# Binder mutations against Psychromonas ingrahamii triosephosphate isomerase

The target was triosephosphate isomerase from Psychromonas ingrahamii.

Target sequence: MRTPLVMGNWKLNGTKESVSALIKGIEAAADAAKNVEVAVCPPTIFIEQVANLVANNSIELGAQDVSTNISGAFTGETSPVMVKEFGAKYSLVGHSERRQYHNETDAVVAAKFVAIQANGLVPVLCIGETLEERETDKTFNVVETQLKAVIDVSGIDALENAVIAYEPVWAIGTGKVASSEQAQDVHAHIRTWLAEQSKVVAAKVQILYGGSVKASSAKELFAQPDIDGGLVGGAALLVEEFVGIIEGAK

Starting binder sequence: MSAEERRRIAAALLPEIVAFIRRLRSSPEPATDEDMRRLRRLGDAHGEYNPAGAEAVEYLVRSQERRHNR

Modelled complex:
């Protein structure tokens, strides 16, 4: 069966002190949860610090974003080769904040997906509909379009070496919360749609929930058949909350 | 030529494009004008066989051309 994955997206947060306290606070729970993979995606500036902190525990490291370029005249970008050298396993791609604030189109997302895999990282492909798209019954069409953009370039079999994160954009940071049933409905649709193209991919690919996740409801959420864990935002910055979310994935 | 055959040709071209870019970026010697022409030919061929994926691959190729032309 698929391994549960609890991934903390720290977004643009952290100091040297808070990064150390957070990793030290969660490492025992991560190590004890033998059947759960735990990962964190710090801001780029903290990747080396986190790499050193996780060197002797089970926590995996991810980048929040990488360039399609490995080196050269690309001032300010982050190379997938460089983050891999520090021991990153994952990189996010297509996060709603990048789609919205950095104008990353489906074509750019597909190009980054290629580059992430080509350089030995596992892409975490973020997909999801806006509130308007949900209210006009476009959710399934939107997530299919976003997945298809990647599949049209890399092929369906590339998803055997990827993670999908479903992020209902309308629930991110708005105070609106999807029920576990609403989340499962979309996750099941994604898996069914993938199964029409490859039953092998559909059975293997982890599909994470990236909306609001709380320690108090994580167990119910992760008990859903097609929810393989979470891409956790704000709760990932709080030791007790993230530990509770890890415990809910057991 | 069938749609399936076109997709198969494009799927074979993608790894060639990726490997070529990686080789150019790994080499201590600068990429030549002939290297850039070959990369452009691979990208154009890919787009011919895979219009749906062409914009993404064009993004990859264009990034290399911008670097070379500076």
């Amino acid at each position: 069966m698929r391994t549960p994955l609890v991934m903390g997206n720290w977004k643009l947060n952290g100091t040297k002190e808070s990064v150390s306290a957070l990793i030290k606070g969660i490492e025992a729970a991560a190590d004890a949860a033998k059947n759960v993979e735990v990962a964190v995606c710090p801001p780029t500036i903290f990747i080396e610090q986190v790499a050193n902190l996780v060197a002797n525990n089970s926590i995996e490291l991810g980048a929040q974003d990488v360039s399609t370029n490995i080196s050269g005249a690309f001032t300010g970008e982050t190379s997938p080769v460089m983050v891999k050298e520090f021991g990153a396993k994952y990189s996010l791609v297509g996060h709603s904040e990048r789609r919205q604030y950095h104008n990353e189109t489906d074509a750019v997302v597909a190009a980054k997906f290629v580059a992430i895999q080509a350089n030995g990282l596992v892409p975490v492909l973020c997909i999801g509909e806006t509130l308007e798209e949900r209210e006009t019954d476009k959710t399934f069409n939107v997530v299919e379009t976003q997945l298809k953009a990647v599949i049209d370039v890399s092929g369906i079999d590339a998803l055997e070496n990827a993670v999908i994160a479903y992020e209902p954009v309308w629930a991110i940071g708005t105070g609106k919360v999807a029920s576990s049933e609403q989340a499962q409905d979309v996750h099941a649709h994604i898996r069914t749609w993938l199964a029409e193209q490859s039953k092998v991919v559909a059975a293997k690919v982890q599909i994470l929930y990236g909306g609001s996740v709380k320690a108090s409801s994580a167990k119910e959420l992760f008990a859903q058949p097609d929810i393989d864990g979470g891409l956790v935002g704000g709760a990932a910055l709080l030791v007790e909350e993230f530990v509770g979310i890890i415990e809910g994935a057991k | 030529m069938s749609a399936e055959e076109r997709r198969r040709i494009a799927a074979a071209l993608l790894p060639e494009i990726v490997a070529f870019i990686r080789r150019l970026r790994s080499s201590p010697e600068p990429a030549t004008d002939e290297d850039m022409r070959r990369l452009r030919r691979l990208g154009d061929a890919h787009g011919e066989y895979n219009p749906a994926g062409a914009e993404a691959v064009e993004y990859l190729v264009r990034s290399q051309e911008r670097r070379h032309n500076r």

Every structure and binding effect described here was predicted by computation, not measured.

## Round 1

The binder received glycine in place of Val18, which had grazed the target's Val114 and Ala118, and phenylalanine in place of Tyr59, which had rested on the target's Thr68, Val108 and Ala111. Relative to the starting sequence, the pair was predicted to disfavor complex formation and was dropped. No reliable bound structure emerged. Glycine may have destabilized helix 1, or the tyrosine hydroxyl may have mattered.

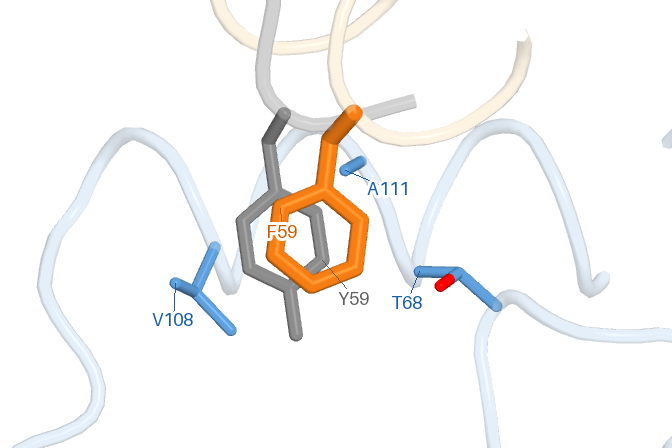
Phenylalanine (orange) in place of Tyr59 (gray), with the target's Thr68, Val108 and Ala111 (blue). Only one of the repeated predictions is pictured each time, with dashes for its possible hydrogen bonds; the text counts only contacts that most of the models share.

## Round 2

Helix 3 took lysine in place of Ala52, which had touched the target's Asp152, and leucine in place of Tyr59, which had covered the target's Thr68, Val108 and Ala111. The variant was modelled as a worse binder than the parent sequence, the best design so far, and was discarded. Its placement was uncertain, leaving no contacts to explain the result.

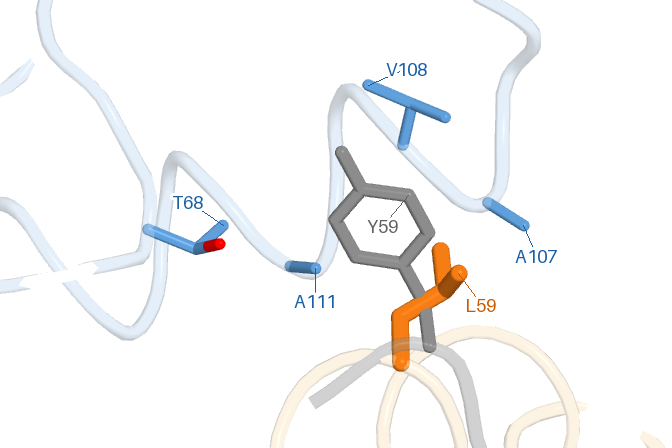
Leucine in place of Tyr59, with the target's Thr68, Ala107, Val108 and Ala111.

## Round 3

In helix 1, glutamine went in place of both Ala11, which had no lasting contact, and Arg22, which had hydrogen-bonded to the backbone of the target's Ala118. Predicted engagement of the target intensified slightly, and the variant became the parent sequence.

Gln11 hydrogen-bonded to the target's backbone at Ile151 and Asp152, while Gln22 and Arg25 bonded to the target's Asn119 and Asn69, respectively. Glutamine can reach backbone groups that alanine's methyl cannot, which plausibly helped, although neither mutation was tested alone.

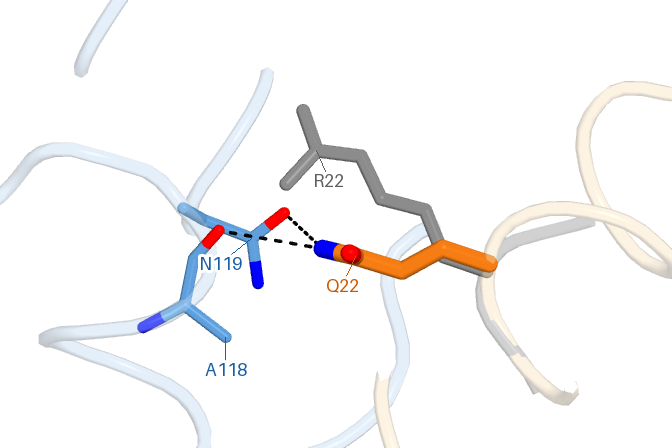
Glutamine in place of Arg22, with the target's Ala118 and Asn119.

## Round 4

Helix 3 took glutamine in place of Ser63, which had hydrogen-bonded to the target's Asn69, and aspartate in place of Arg67, which had lain against the target's Phe74. With these mutations, the binder was expected to bind better, and both were carried forward.

Asp67 kept the contact with that ring and added a hydrogen bond to the backbone of the target's Ala73, while Gln63 only brushed the same loop. The target's Asn69 gained a bond from the binder's Gln64 and lost the one from Arg25. A short hydrogen-bond acceptor may have suited the loop's exposed backbone.

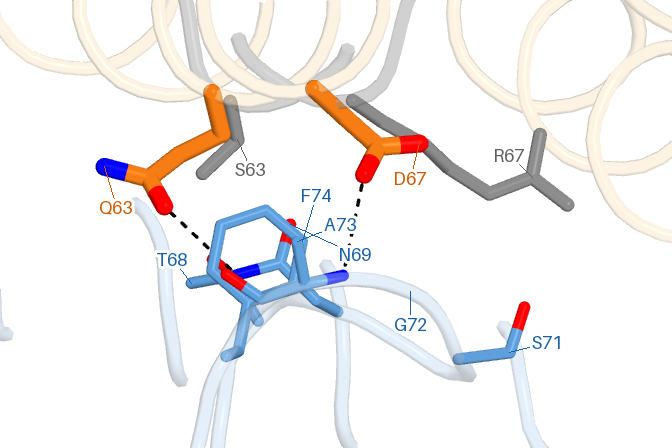
Aspartate in place of Arg67 and glutamine in place of Ser63, with the target's Asn69, Ala73 and Phe74.

## Round 5

Tyrosine went in place of Gln63, which had skimmed the target's Thr68, Asn69 and Phe74, and asparagine in place of Asp67, which had held the target's Ala73 and Phe74. The target was predicted to find this variant a far looser partner, so the parent sequence stayed.

Tyr63 lay against the target's Asn69 and Phe74 and hydrogen-bonded to its Glu77, but Asn67 lacked the backbone bond, and the binder's Ala56, Tyr59 and Arg70 each lost a contact. The bulky ring may have made its own contacts at the expense of the rest of helix 3.

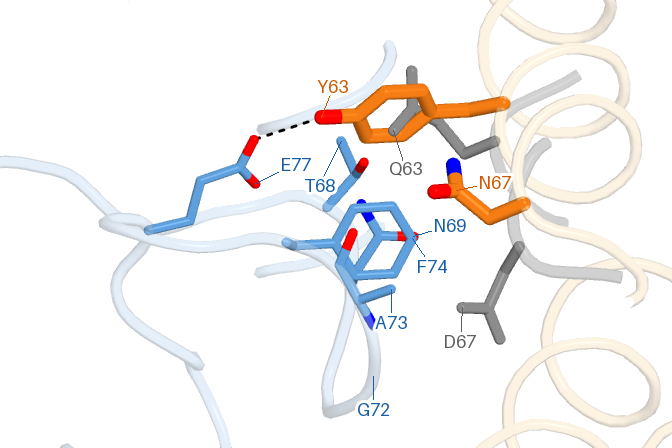
Tyrosine in place of Gln63 and asparagine in place of Asp67, with the target's Asn69, Ala73, Phe74 and Glu77.

## Round 6

The binder took tyrosine in place of His46, a helix 2 residue without a persistent contact, and glycine in place of Asp67, the partner of the target's Ala73 and Phe74. When these went in, predicted affinity fell, and neither was kept.

Tyr46 hydrogen-bonded to the backbone of the target's Val153, but Gly67 scarcely reached the target, and the binder's Gln22, Arg25 and Gln64 all lost hydrogen bonds. Those losses probably outweighed the gain.

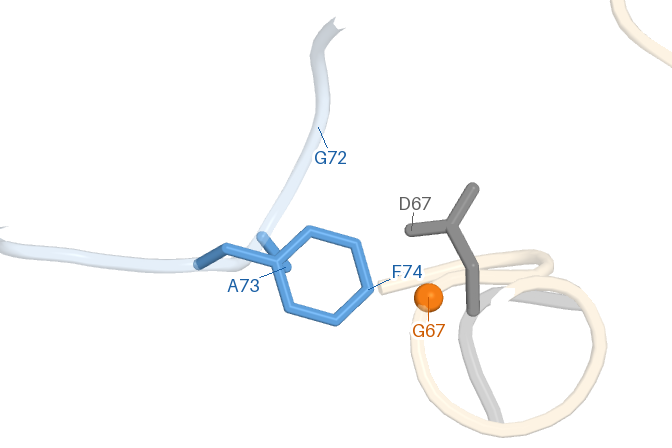
Glycine in place of Asp67, with the target's Gly72, Ala73 and Phe74.

## Round 7

Helix 1 received lysine in place of Arg7 and glutamine in place of Arg25. Arg7 had formed a salt bridge with the target's Asp152, near its like-charged Lys148. Arg25 had touched the target's Ile70 and hydrogen-bonded to its Ser71. Relative to the parent sequence, the pair was predicted to favor complex formation strongly, and both were adopted.

Lys7 kept the salt bridge and also leaned on that aspartate. Gln25 nestled against the target's loop, hydrogen-bonding to Asn69, to the Ile70 backbone and, through its own backbone, to Ser71. The binder's Gln22 moved from the target's Asn119 to its Ile70, while the binder's Ala56 and Gln64 each lost a contact. The close fit of a shorter, neutral amide seemed the likelier cause, though lysine's share was not isolated.

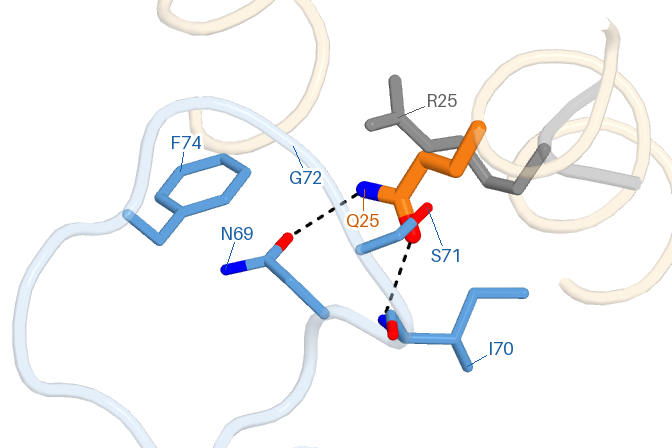
Glutamine in place of Arg25, with the target's Asn69, Ile70 and Ser71.

## Round 8

Helix 3 took proline in place of Ala52, which had sat against the target's Asp152, and glutamate in place of Arg62, which had no regular partner on the target. The variant was computed to be a worse binder than the parent sequence and was set aside.

Pro52 kept alanine's contact and Glu62 made none, but the binder's Lys7 no longer leaned on the target's Asp152, and Gln11 lost its bond to the target's Ile151. Proline's rigid ring may have shifted this end of the interface.

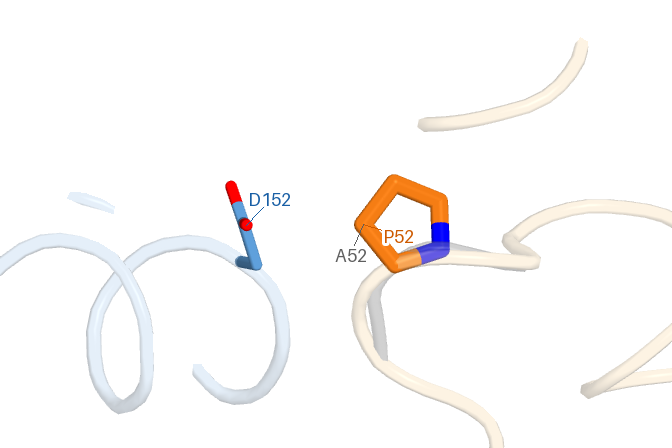
Proline in place of Ala52, with the target's Asp152.

## Round 9

Glutamate again went in place of the non-contacting Arg62, now with glutamine in place of Arg70, the binder's last residue, which had rested on the target's Ala73. Predicted engagement persisted essentially unchanged, and the parent sequence was retained.

Gln70 made the same contact, which apparently needed no positive charge. Glu62 again stayed clear of the target, and its tolerance here pointed toward proline as the problem in round 8.

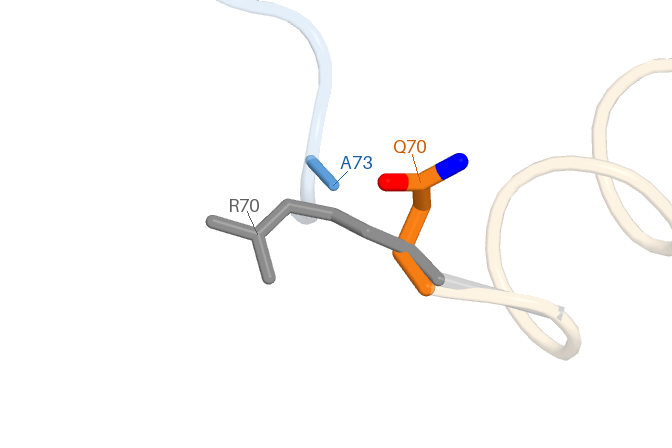
Glutamine in place of Arg70, with the target's Ala73.

## Round 10

Valine went in place of Ser26 in helix 1, which had grazed the target's Ile70 and Ser71, and isoleucine in place of Gly53 in helix 3, which had grazed the target's Asp152 and Val153. So mutated, the binder was expected to bind far worse, and it was rejected. It could not be placed on the target with confidence. There may have been no room for a branched side chain at one or both positions.

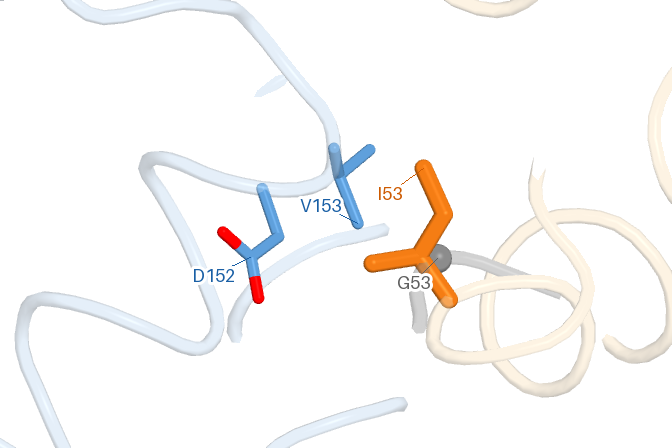
Isoleucine in place of Gly53, with the target's Asp152 and Val153.

## Round 11

The mutations were lysine in place of Gln11, which had bonded to the target's backbone at Ile151 and Asp152, and leucine in place of Gln63, which by now hydrogen-bonded to the target's Asn69. The target was predicted to find this a much looser partner, and the parent sequence stood.

Lys11 formed a salt bridge with the target's Asp157 instead, the binder's Lys7 lost its own salt bridge, and Leu63 made only glancing contact. Leucine's side chain cannot hydrogen-bond, so the pair probably weakened both ends of the interface at once.

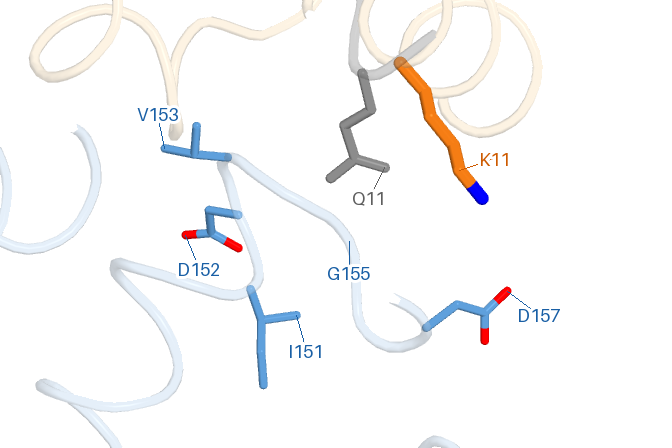
Lysine in place of Gln11, with the target's Ile151, Asp152 and Asp157.

## Round 12

Isoleucine went in place of both Gln25, which had bonded to the target's Asn69, Ile70 and Ser71, and Arg70, which had touched the target's Ala73. When these were introduced, predicted affinity fell sharply, and they were dropped. The modelled complex was too uncertain to read. Since the binder's position 70 had tolerated glutamine, losing Gln25's hydrogen bonds was the likelier cause, though a hydrophobic terminus could also have hurt.

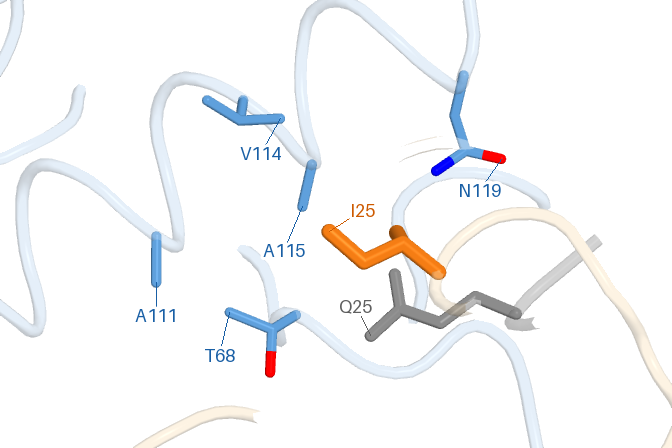
Isoleucine in place of Gln25, with the old binder laid onto the new pose beside the target's Thr68, Ala111, Val114, Ala115 and Asn119.

## Round 13

The binder received arginine in place of Gln11 and alanine in place of Asp67. Both old residues had bonded to the target's backbone, the first at Ile151 and Asp152 and the second at Ala73. Relative to the parent sequence, the pair seemed in the model to leave complex formation about the same, and it was not adopted.

Arg11 lay on the target's Gly155 and Ala67 on its Phe74. The backbone bonds and Lys7's salt bridge disappeared, while the binder's Ala56 gained contact with the target's Ala110 and Ala111. That packing may have compensated, but it also appeared in round 11, so the contacts did not fully explain the result.

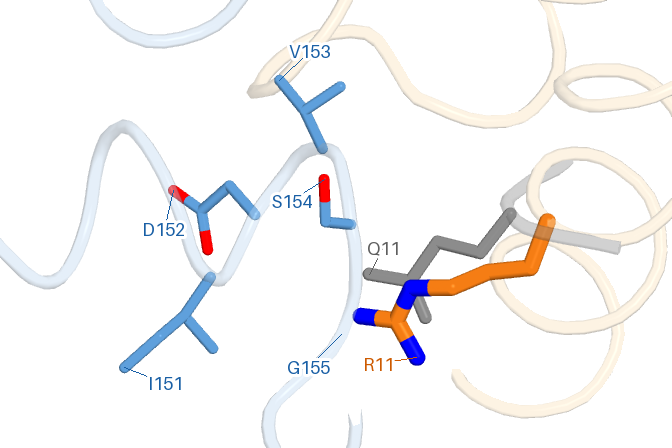
Arginine in place of Gln11, with the target's Ile151, Asp152 and Gly155.

## Round 14

Serine went in place of Gln22, which had leaned on the target's Ile70, and phenylalanine in place of Asp67, which had engaged the target's Ala73 and Phe74. The variant was predicted to be a worse binder than the parent sequence and was discarded.

Phe67 spread over the target's Gly72, Ala73 and Phe74 without a hydrogen bond. Ser22 hardly reached the target's Ile70, and the binder's Gln25 stopped packing there too. The added aromatic surface apparently could not offset these losses.

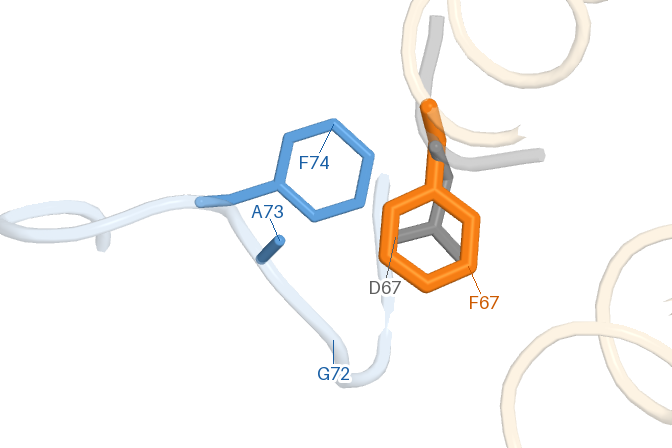
Phenylalanine in place of Asp67, with the target's Gly72, Ala73 and Phe74.

## Round 15

The binder took leucine in place of Gln22, beside the target's Ile70, and methionine in place of Tyr59, which had covered the target's Thr68, Val108 and Ala111. Modelled engagement waned, and the parent sequence remained.

Leu22 preserved glutamine's contact, whereas Met59 lay on the target's Ala107 and Val108. Contacts made by the binder's Gln25, Ala56 and Gln63 also shifted. A flexible chain probably filled this largely nonpolar patch less well than tyrosine's broad ring, although leucine may have contributed.

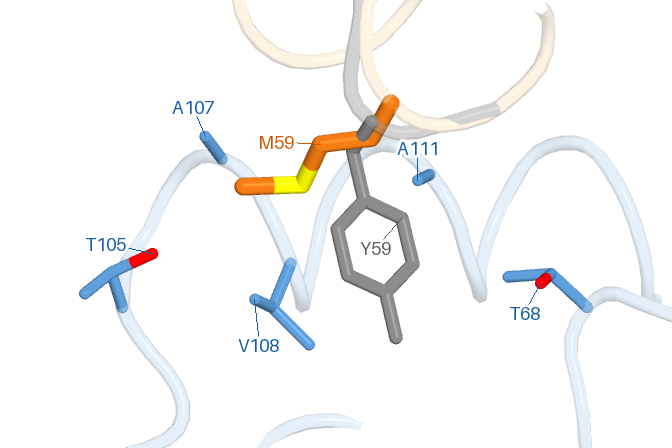
Methionine in place of Tyr59, with the target's Thr68, Ala107, Val108 and Ala111.

## Round 16

Methionine went in place of Gly53, which had just reached the target's Asp152 and Val153, and leucine in place of Arg70, which had met the target's Ala73. With both mutations made, the binder was expected to bind far worse, and neither was kept. No dependable pose was found. As in round 10, bulk at binder position 53 may have crowded the target's helix, though a hydrophobic terminus had also featured in round 12.

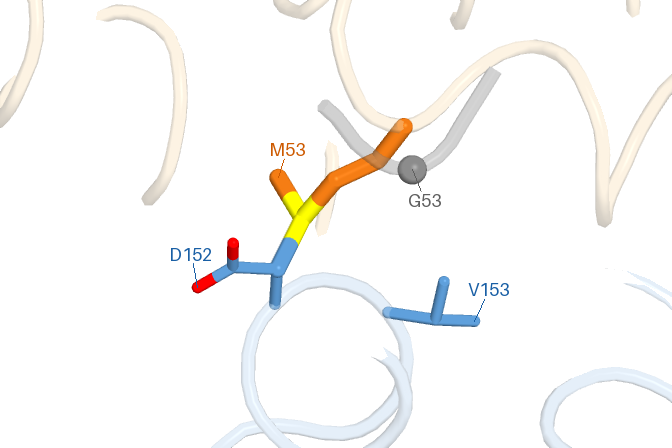
Methionine in place of Gly53, with the target's Asp152 and Val153.

## Round 17

The mutations were asparagine in place of Gln22 and proline in place of Ala52, which had touched the target's Ile70 and Asp152, respectively. The target was predicted to find this variant a looser partner, so it was set aside.

Both contacts survived, and Asn22 added a hydrogen bond to the target's Asn119, but the binder's Gln11 lost its backbone bonds. The resemblance to round 8 suggested that proline had again disturbed its surroundings.

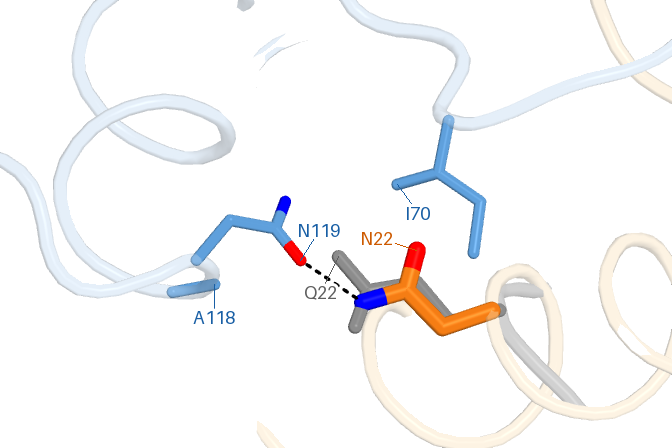
Asparagine in place of Gln22, with the target's Ile70, Ala118 and Asn119.

## Round 18

The current parent sequence received tyrosine in place of His46, still without a lasting contact, and glycine in place of Asp67, still against the target's Ala73 and Phe74. When these went in, predicted affinity roughly held, and the parent sequence was kept.

Both new residues touched the target only lightly. The binder's Lys7 lost its salt bridge, while Gln22 regained its bond to the target's Asn119. The same pair had been unfavorable in round 6, so Gln25's hold on the target loop may have made Asp67 less important.

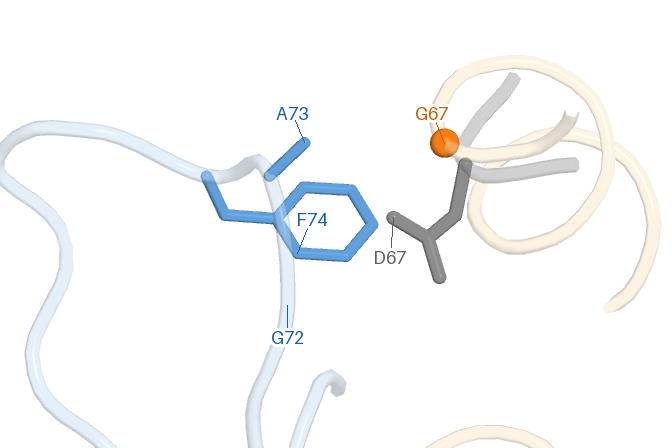
Glycine in place of Asp67, beside the target's Gly72, Ala73 and Phe74.

## Overall design and target preferences

The best design was the round 7 variant, carrying Lys7, Gln11, Gln22, Gln25, Gln63 and Asp67. It was predicted to bind far better than the start, with moderate confidence in the modelled interface.

Final binder sequence: MSAEERKRIAQALLPEIVAFIQRLQSSPEPATDEDMRRLRRLGDAHGEYNPAGAEAVEYLVRQQERDHNR

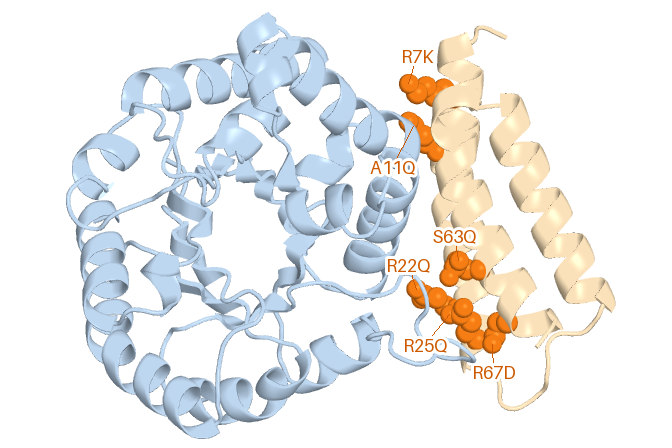
The whole final complex, with the target pale blue, the binder pale orange and side chains that differ from the start as orange spheres.

The predictions favored a mostly nonpolar center with polar contacts on either side. In the center, the binder's Leu14, Ala56, Tyr59 and Leu60 covered the target's Thr68, Ala107, Val108, Ala111, Val114 and Val153. Every variant lacking Tyr59 fared worse.

Along the target's loop from Asn69 to Phe74, they favored modestly sized polar side chains on the binder, apparently Gln25 above all, supported by Gln22, Gln63 and Asp67. Around the target's Asp152, the preferred binder offered a salt bridge from Lys7 and bonds to the target's backbone from Gln11 and Asn50, with small residues at positions 52 and 53. Gln11, Asp67 and the salt bridge were nevertheless dispensable in some combinations.

Because mutations came in pairs, individual effects remained inferences. The predictions argued against proline at binder position 52, bulk at 53, tyrosine or leucine at 63, and hydrophobic replacements at 25 or 70. Glycine at 18 and valine at 26 were also suspect, and new contacts often failed to pay for the established ones they displaced.